# Reshaping a minibinder against RuvC

The starting design is a 75-residue minibinder that lays its third strand alongside a strand of its target, the crossover junction endodeoxyribonuclease RuvC from candidate-phyla bacteria. All structures and binding outcomes here are computed, with no measurements behind them.

Target sequence: MRILGIDPGLATTGFAVLEVQNGTKKLLTTGVIRTAKNLNLSERLKEIYKDIQAIIKEYKPNTCAIEQIFFSKNITTGIQVSHARGVVLLALEQASVPYQEFSPSAMKRLLTGNGKADKKSIQKMLCLELGLKSVPKPDDAADALSLALCLSSTLR

Starting binder sequence: MLPPVEVRRDDHPDYRTVSYAFGTNEELGAFLEEADAQAEERGERLNLVIAGDRPNPDDDRRPWRLILRYRPADQ

A model of the two together, with the target as the first chain:
Amino acid sequence: MRILGIDPGLATTGFAVLEVQNGTKKLLTTGVIRTAKNLNLSERLKEIYKDIQAIIKEYKPNTCAIEQIFFSKNITTGIQVSHARGVVLLALEQASVPYQEFSPSAMKRLLTGNGKADKKSIQKMLCLELGLKSVPKPDDAADALSLALCLSSTLR
Amino acid sequence: MLPPVEVRRDDHPDYRTVSYAFGTNEELGAFLEEADAQAEERGERLNLVIAGDRPNPDDDRRPWRLILRYRPADQ
Repeated sequence: MRILGIDPGLATTGFAVLEVQNGTKKLLTTGVIRTAKNLNLSERLKEIYKDIQAIIKEYKPNTCAIEQIFFSKNITTGIQVSHARGVVLLALEQASVPYQEFSPSAMKRLLTGNGKADKKSIQKMLCLELGLKSVPKPDDAADALSLALCLSSTLR
Repeated sequence: MLPPVEVRRDDHPDYRTVSYAFGTNEELGAFLEEADAQAEERGERLNLVIAGDRPNPDDDRRPWRLILRYRPADQ
């Protein structure tokens, strides 16, 4: 079973693919898609869409974990995330990949037992569960990986 | 501290991809922090980053791999 994690953002979209087999979890890929602010919105969205399609085609995930939208303190950032999230959801639908949404607090609670867990606690669980020496850089790739791991824990 | 090693280069009409290997994740992270500015100096932009700790059959002293895709800055 292969699980795609997506942390959507207009400037930076994080992704990760986990393989879960016989209780073993293996990181297949992680990284970020970056778009330049000097491109217009539709061009930036096209880049995200094409790269997500390519990742889905190469790794053939069975399901996806995506971060839930939450408009807290920055409406502009929330709008940008919504744009990126929309093209990701479109790519998932066209590939018939089901998805589940996770809030940051739900993810933290599922990974550590604490919905307010700090970054170091989340990173420790990533390394422990996946046999990693340290979390991959950049941070948005690690965030996507956390979402994928979180979903994997619900699929028993 | 070992300098980064370029492992692979692949040129397409629309983009180019370069792979690097590092001895530590911290060295990879530092290189990545400068990668945007260095791409801009070449008239390019960094638009895909793949990173991880994985076996390096060519040099086991550099297990940290970084794959960067660059596009022309105006495309």

Binder N47, V49 and A51 pair backbone to backbone with target R34, V32 and T30. On either side, binder D36 in the first helix forms a salt bridge with target R34, and binder R69 in the fourth strand does so with target D51.

## N25L

Binder N25, in the first helix, hydrogen-bonds to target S134 and the backbone of target V135. N25L is predicted to strengthen binding and becomes the running best. The leucine rests against target L132 and P136, suggesting that this loop rewards nonpolar contact more than the asparagine's hydrogen bonds.

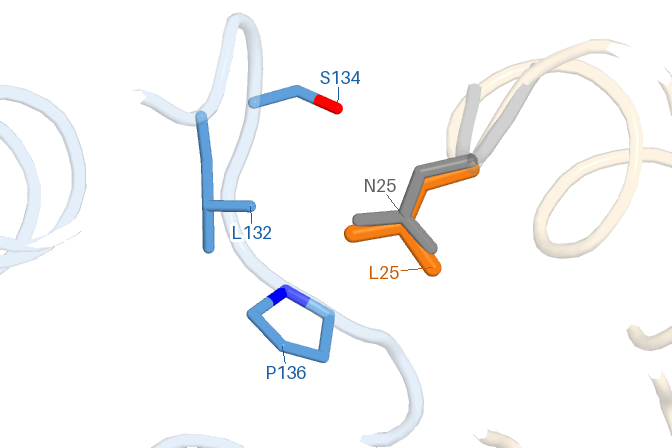
N25L near target L132, S134 and P136, with the old binder laid onto the new pose (old side chain gray, new orange, target blue). Only one of the repeated predictions is pictured each time, with dashes for its possible hydrogen bonds; some don't hold up in repeat predictions, and the text doesn't count them.

## L48N + R71K + Q75M

Binder L48, on the pairing strand, lies against target I33 and D51, while R71 and Q75 only graze the target. The combination is predicted to be highly detrimental and is dropped. No reliable pose emerges; a polar asparagine in the leucine's place is the likeliest cause.

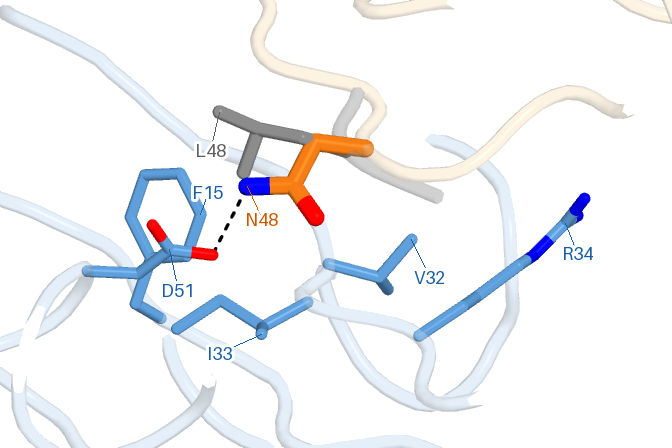
L48N among target F15, I33 and D51.

## H12R + D36E + L46I

Binder H12 has no stable contact, D36 pairs with target R34, and L46 brushes that arginine. The prediction is an affinity gain, and all three carry forward. E36 keeps the salt bridge, and binder L32 and V49 now meet target P138. A subtle reseating may explain the gain, but no single mutation can be credited.

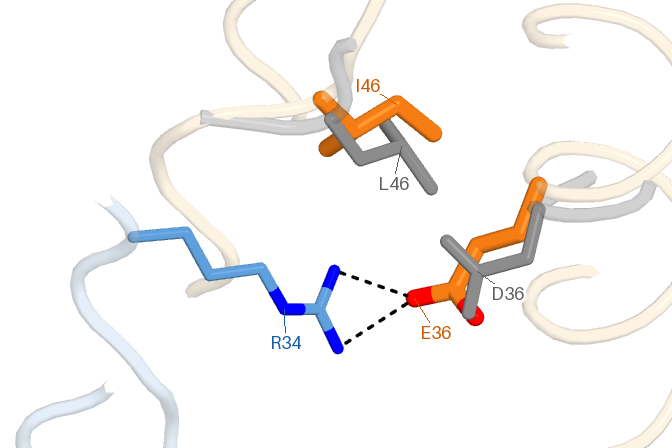
D36E and L46I beside target R34.

## L48W + G52Y + R54F

Binder L48 contacts target D51, G52 skims target L28 and T29, and R54 hydrogen-bonds to target Y59. These mutations greatly weaken predicted binding, so the running best stands. The binder cannot be placed reliably, perhaps because the aromatic rings crowd the paired strands.

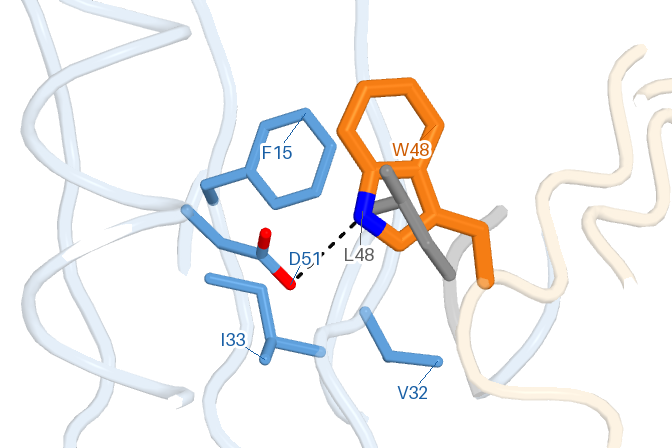
L48W with target F15, I33 and D51.

## D53S + R54Q + R69Y

Binder D53 and R69 form salt bridges with target K26 and D51, and R54 bonds to target Y59. This set is expected to be very harmful to binding and is discarded. There is no dependable pose to inspect, though removing several charged partners together is a plausible cause.

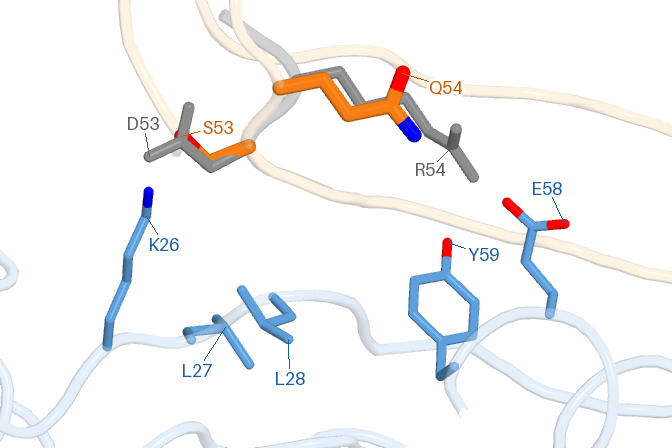
D53S and R54Q near target K26, E58 and Y59.

## N47D + V49T + R69V

Binder N47 and V49 pair with the target strand, V49 also touches target V32 and P138, and R69 bridges to target D51. A large affinity loss is predicted, and the design is set aside. Its placement is uncertain; a more polar strand and the missing arginine could both contribute.

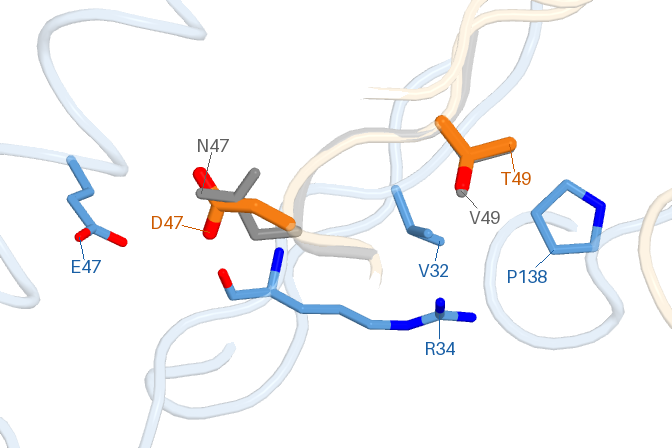
V49T and N47D laid onto the earlier design's pose, near target V32, R34, E47 and P138.

## G52S + D53N + I67T

Binder G52 lightly touches target L28 and T29. D53 bridges to target K26 and pairs with the backbone of target L28, while I67 has no lasting contact. Together the mutations strengthen predicted binding, giving a new running best.

S52 hydrogen-bonds to target T29 and Y59, and N53 keeps the backbone pairing without the salt bridge. The small hydroxyl probably helps secure this end of the strand, although it is not tested alone.

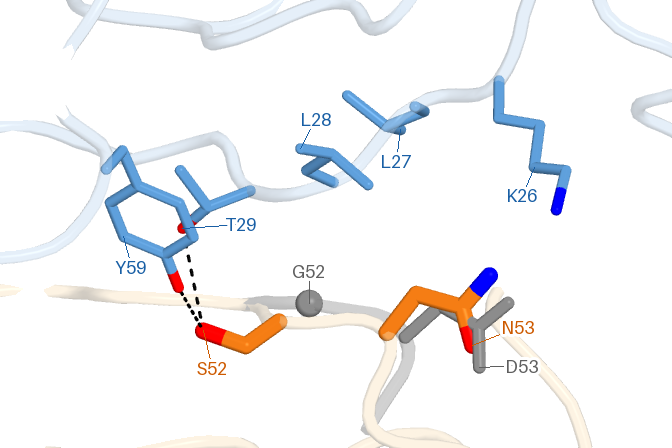
D53N and G52S with target K26, L28, T29 and Y59.

## E26D + R45V + S52H

Binder E26 hydrogen-bonds to target K133 and S134, R45 lies along target T35 and A36, and S52 bonds to target T29 and Y59. The change is modelled as strongly detrimental and is not kept. D26 reaches only target S134, V45 disengages, and H52 loses the bond to target T29. Shortening the first two side chains likely loosens the hold on the target's loops.

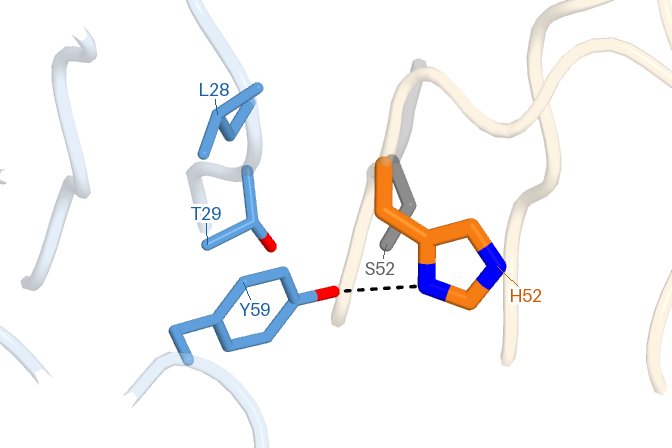
S52H beside target L28, T29 and Y59.

## L25P + R45V + N47E

Binder L25 touches target L132, R45 contacts target T35 and A36, and N47 pairs with target R34. Predicted affinity falls, leaving the running best in place. P25 and V45 make no stable contact. The new glutamate preserves the backbone pairing but sits near target E47, so charge repulsion may add to the lost packing.

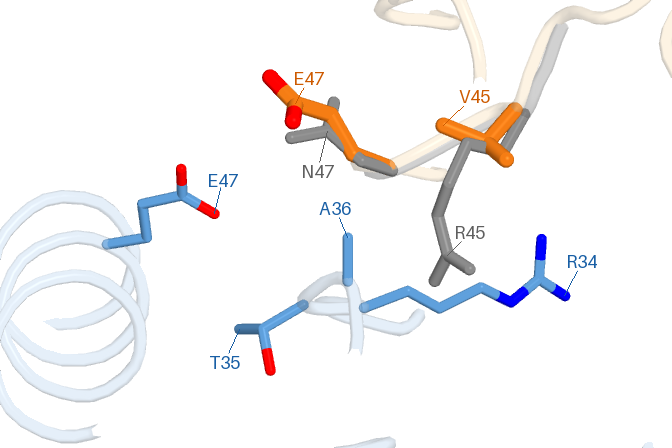
N47E and R45V near target R34, T35, A36 and E47.

## L32F + E36K + R69L

Binder L32 leans on target K137, while E36 and R69 bridge to target R34 and D51. The mutations sharply weaken modelled binding and are rejected. No convincing pose results, plausibly because both salt bridges are removed and a lysine would face the target's arginine.

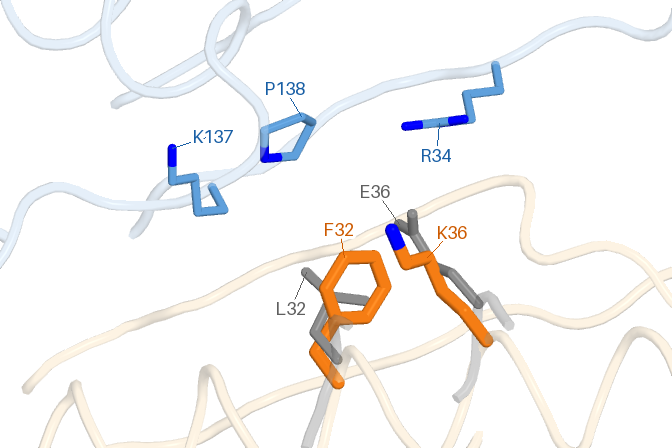
L32F and E36K with target R34, K137 and P138.

## I46W + L48V + R69K

The backbone of binder I46 bonds to target R34, L48 covers target I33 and D51, and R69 pairs with that aspartate. This trio is predicted to be very unfavorable and is dropped. Each new residue makes only glancing contact. Valine and lysine look conservative, but may lack the reach of leucine and arginine.

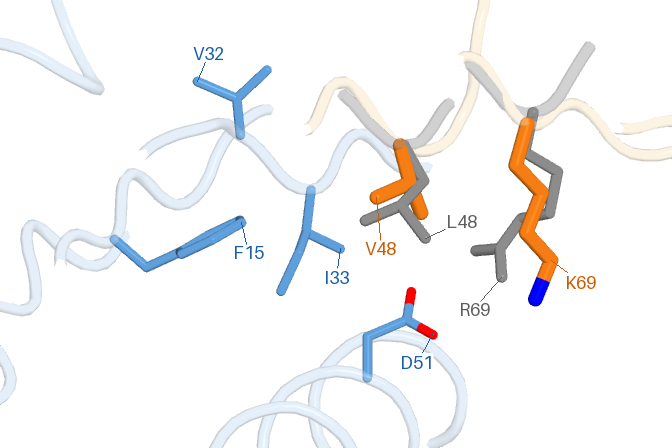
L48V and R69K near target V32, I33 and D51.

## L25I + L48F + A51K

Binder L25 meets target L132, L48 meets target I33 and D51, and the A51 backbone bonds to target T29 and T30. The computed affinity loss is large, so nothing carries forward. Without a trustworthy pose the cause is unclear, though phenylalanine or lysine could obstruct strand pairing.

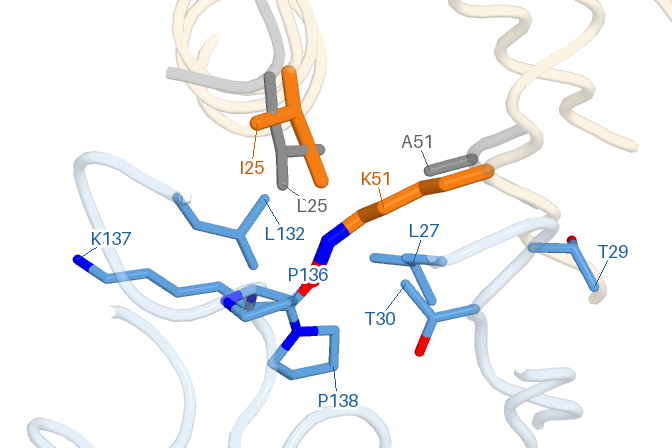
A51K and L25I near target T29, T30, L132 and K137.

## L32Y + L48M + R54H

Binder L32 touches target K137, L48 sits on target I33 and D51, and R54 now bridges to target E58. These mutations weaken predicted binding considerably and are not retained. Y32 gains a hydrogen bond to target R34, but M48 leaves target I33 and H54 loses the salt bridge. The losses apparently outweigh the gain.

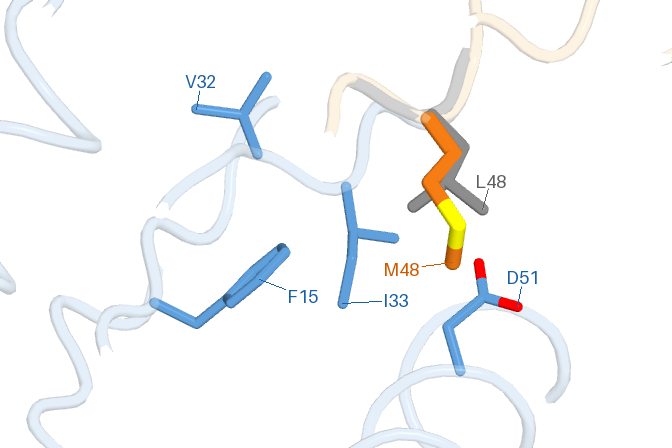
L48M among target F15, I33 and D51.

## E26D + S52V + N53Y

Binder E26 bonds to target K133 and S134, S52 to target T29 and Y59, and N53 to the backbone of target L28. The set is expected to be severely detrimental, and the running best holds. D26 loses target K133, while V52 and Y53 only brush the surface. This end of the strand probably loosens without its hydrogen bonds.

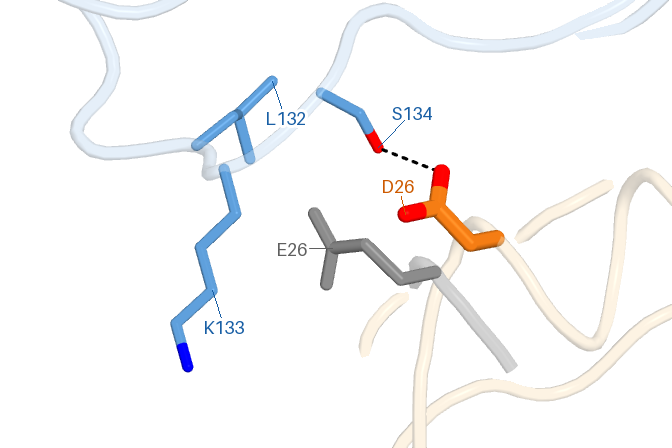
E26D beside target L132, K133 and S134.

## F22V + A51V

Binder F22, in the second strand, has no persistent target contact, and A51 bonds through its backbone to target T29 and T30. Predicted affinity rises, and the pair joins the running best. V51 keeps those bonds and adds side-chain contact with target T30. Valine suits strands and may fill this space better, though an indirect contribution from V22 cannot be excluded.

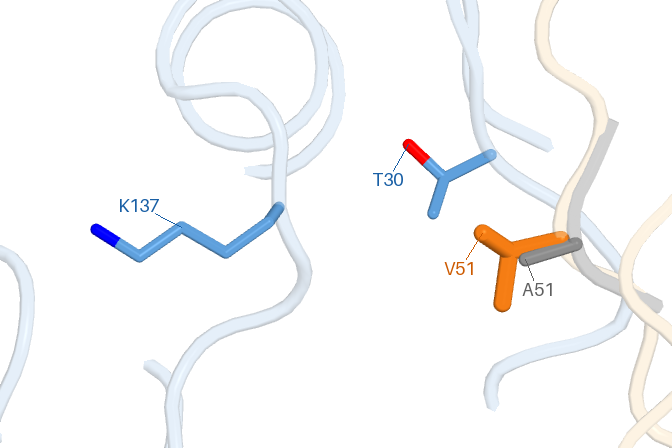
A51V with target T30 and K137.

## I46V

Binder I46 hydrogen-bonds through its backbone to target R34. I46V leaves predicted binding essentially unchanged, and isoleucine stays. V46 only grazes the arginine, suggesting that neither that bond nor the extra methyl group matters much.

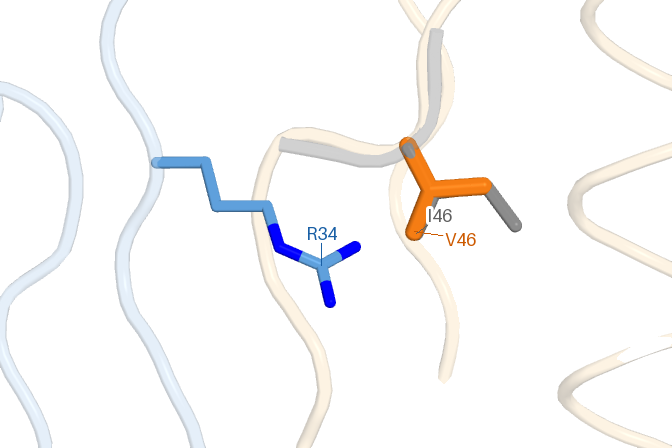
I46V beside target R34.

## R69H

Binder R69 forms the salt bridge with target D51. R69H is predicted to be detrimental and is not adopted. Histidine makes no stable target contact, and a new bridge from binder R45 to target E47 does not compensate. The aspartate probably needs a longer, reliably positive partner.

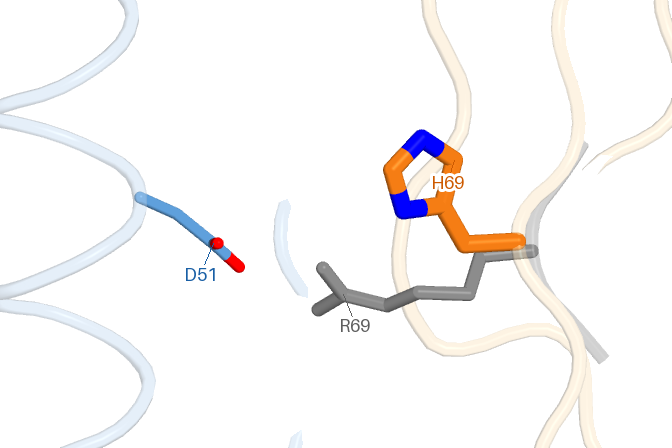
R69H beside target D51.

## The resulting binder

The best design overall carries H12R + F22V + N25L + D36E + L46I + A51V + G52S + D53N + I67T. It is predicted to bind far better than the start, with a confidently modelled interface.

Final binder sequence: MLPPVEVRRDDRPDYRTVSYAVGTLEELGAFLEEAEAQAEERGERINLVIVSNRPNPDDDRRPWRLTLRYRPADQ

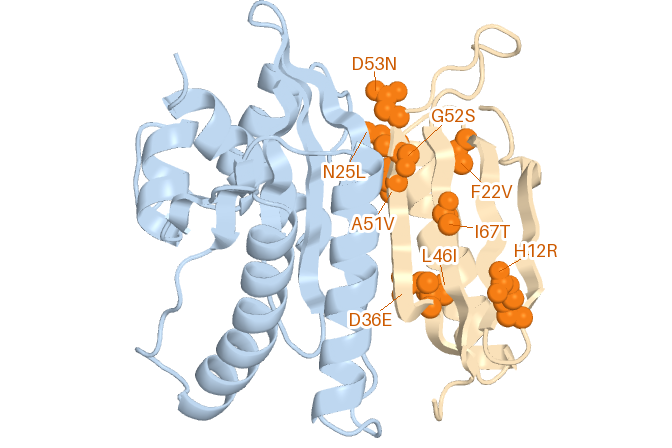
The final complex, with the target pale blue, the binder pale orange and side chains that differ from the start as orange spheres.

## What this target wants

The predictions favor a binder strand, spanning positions 47 to 53, paired with the target backbone from L28 to R34. Along it, they favor leucine at 48 against target I33, compact nonpolar residues at 49 and 51, and a small hydroxyl at 52 for target T29 and Y59.

Around the strand, the clearest preferences are leucine at binder 25, against target L132 and P136, and arginine at binder 69, opposite target D51; single mutations support both. Combined mutations also suggest keeping glutamate at binder 26, an acid at 36 for target R34, and arginines at 45 and 54. Binder position 46 accepts isoleucine or valine.

The predictions argue against crowding the strand with aromatics, shortening side chains that reach the target's loops, or placing like charges near target R34 and E47. Every design replacing binder L48 fares much worse, though always with other mutations present, so these cautions remain inferences.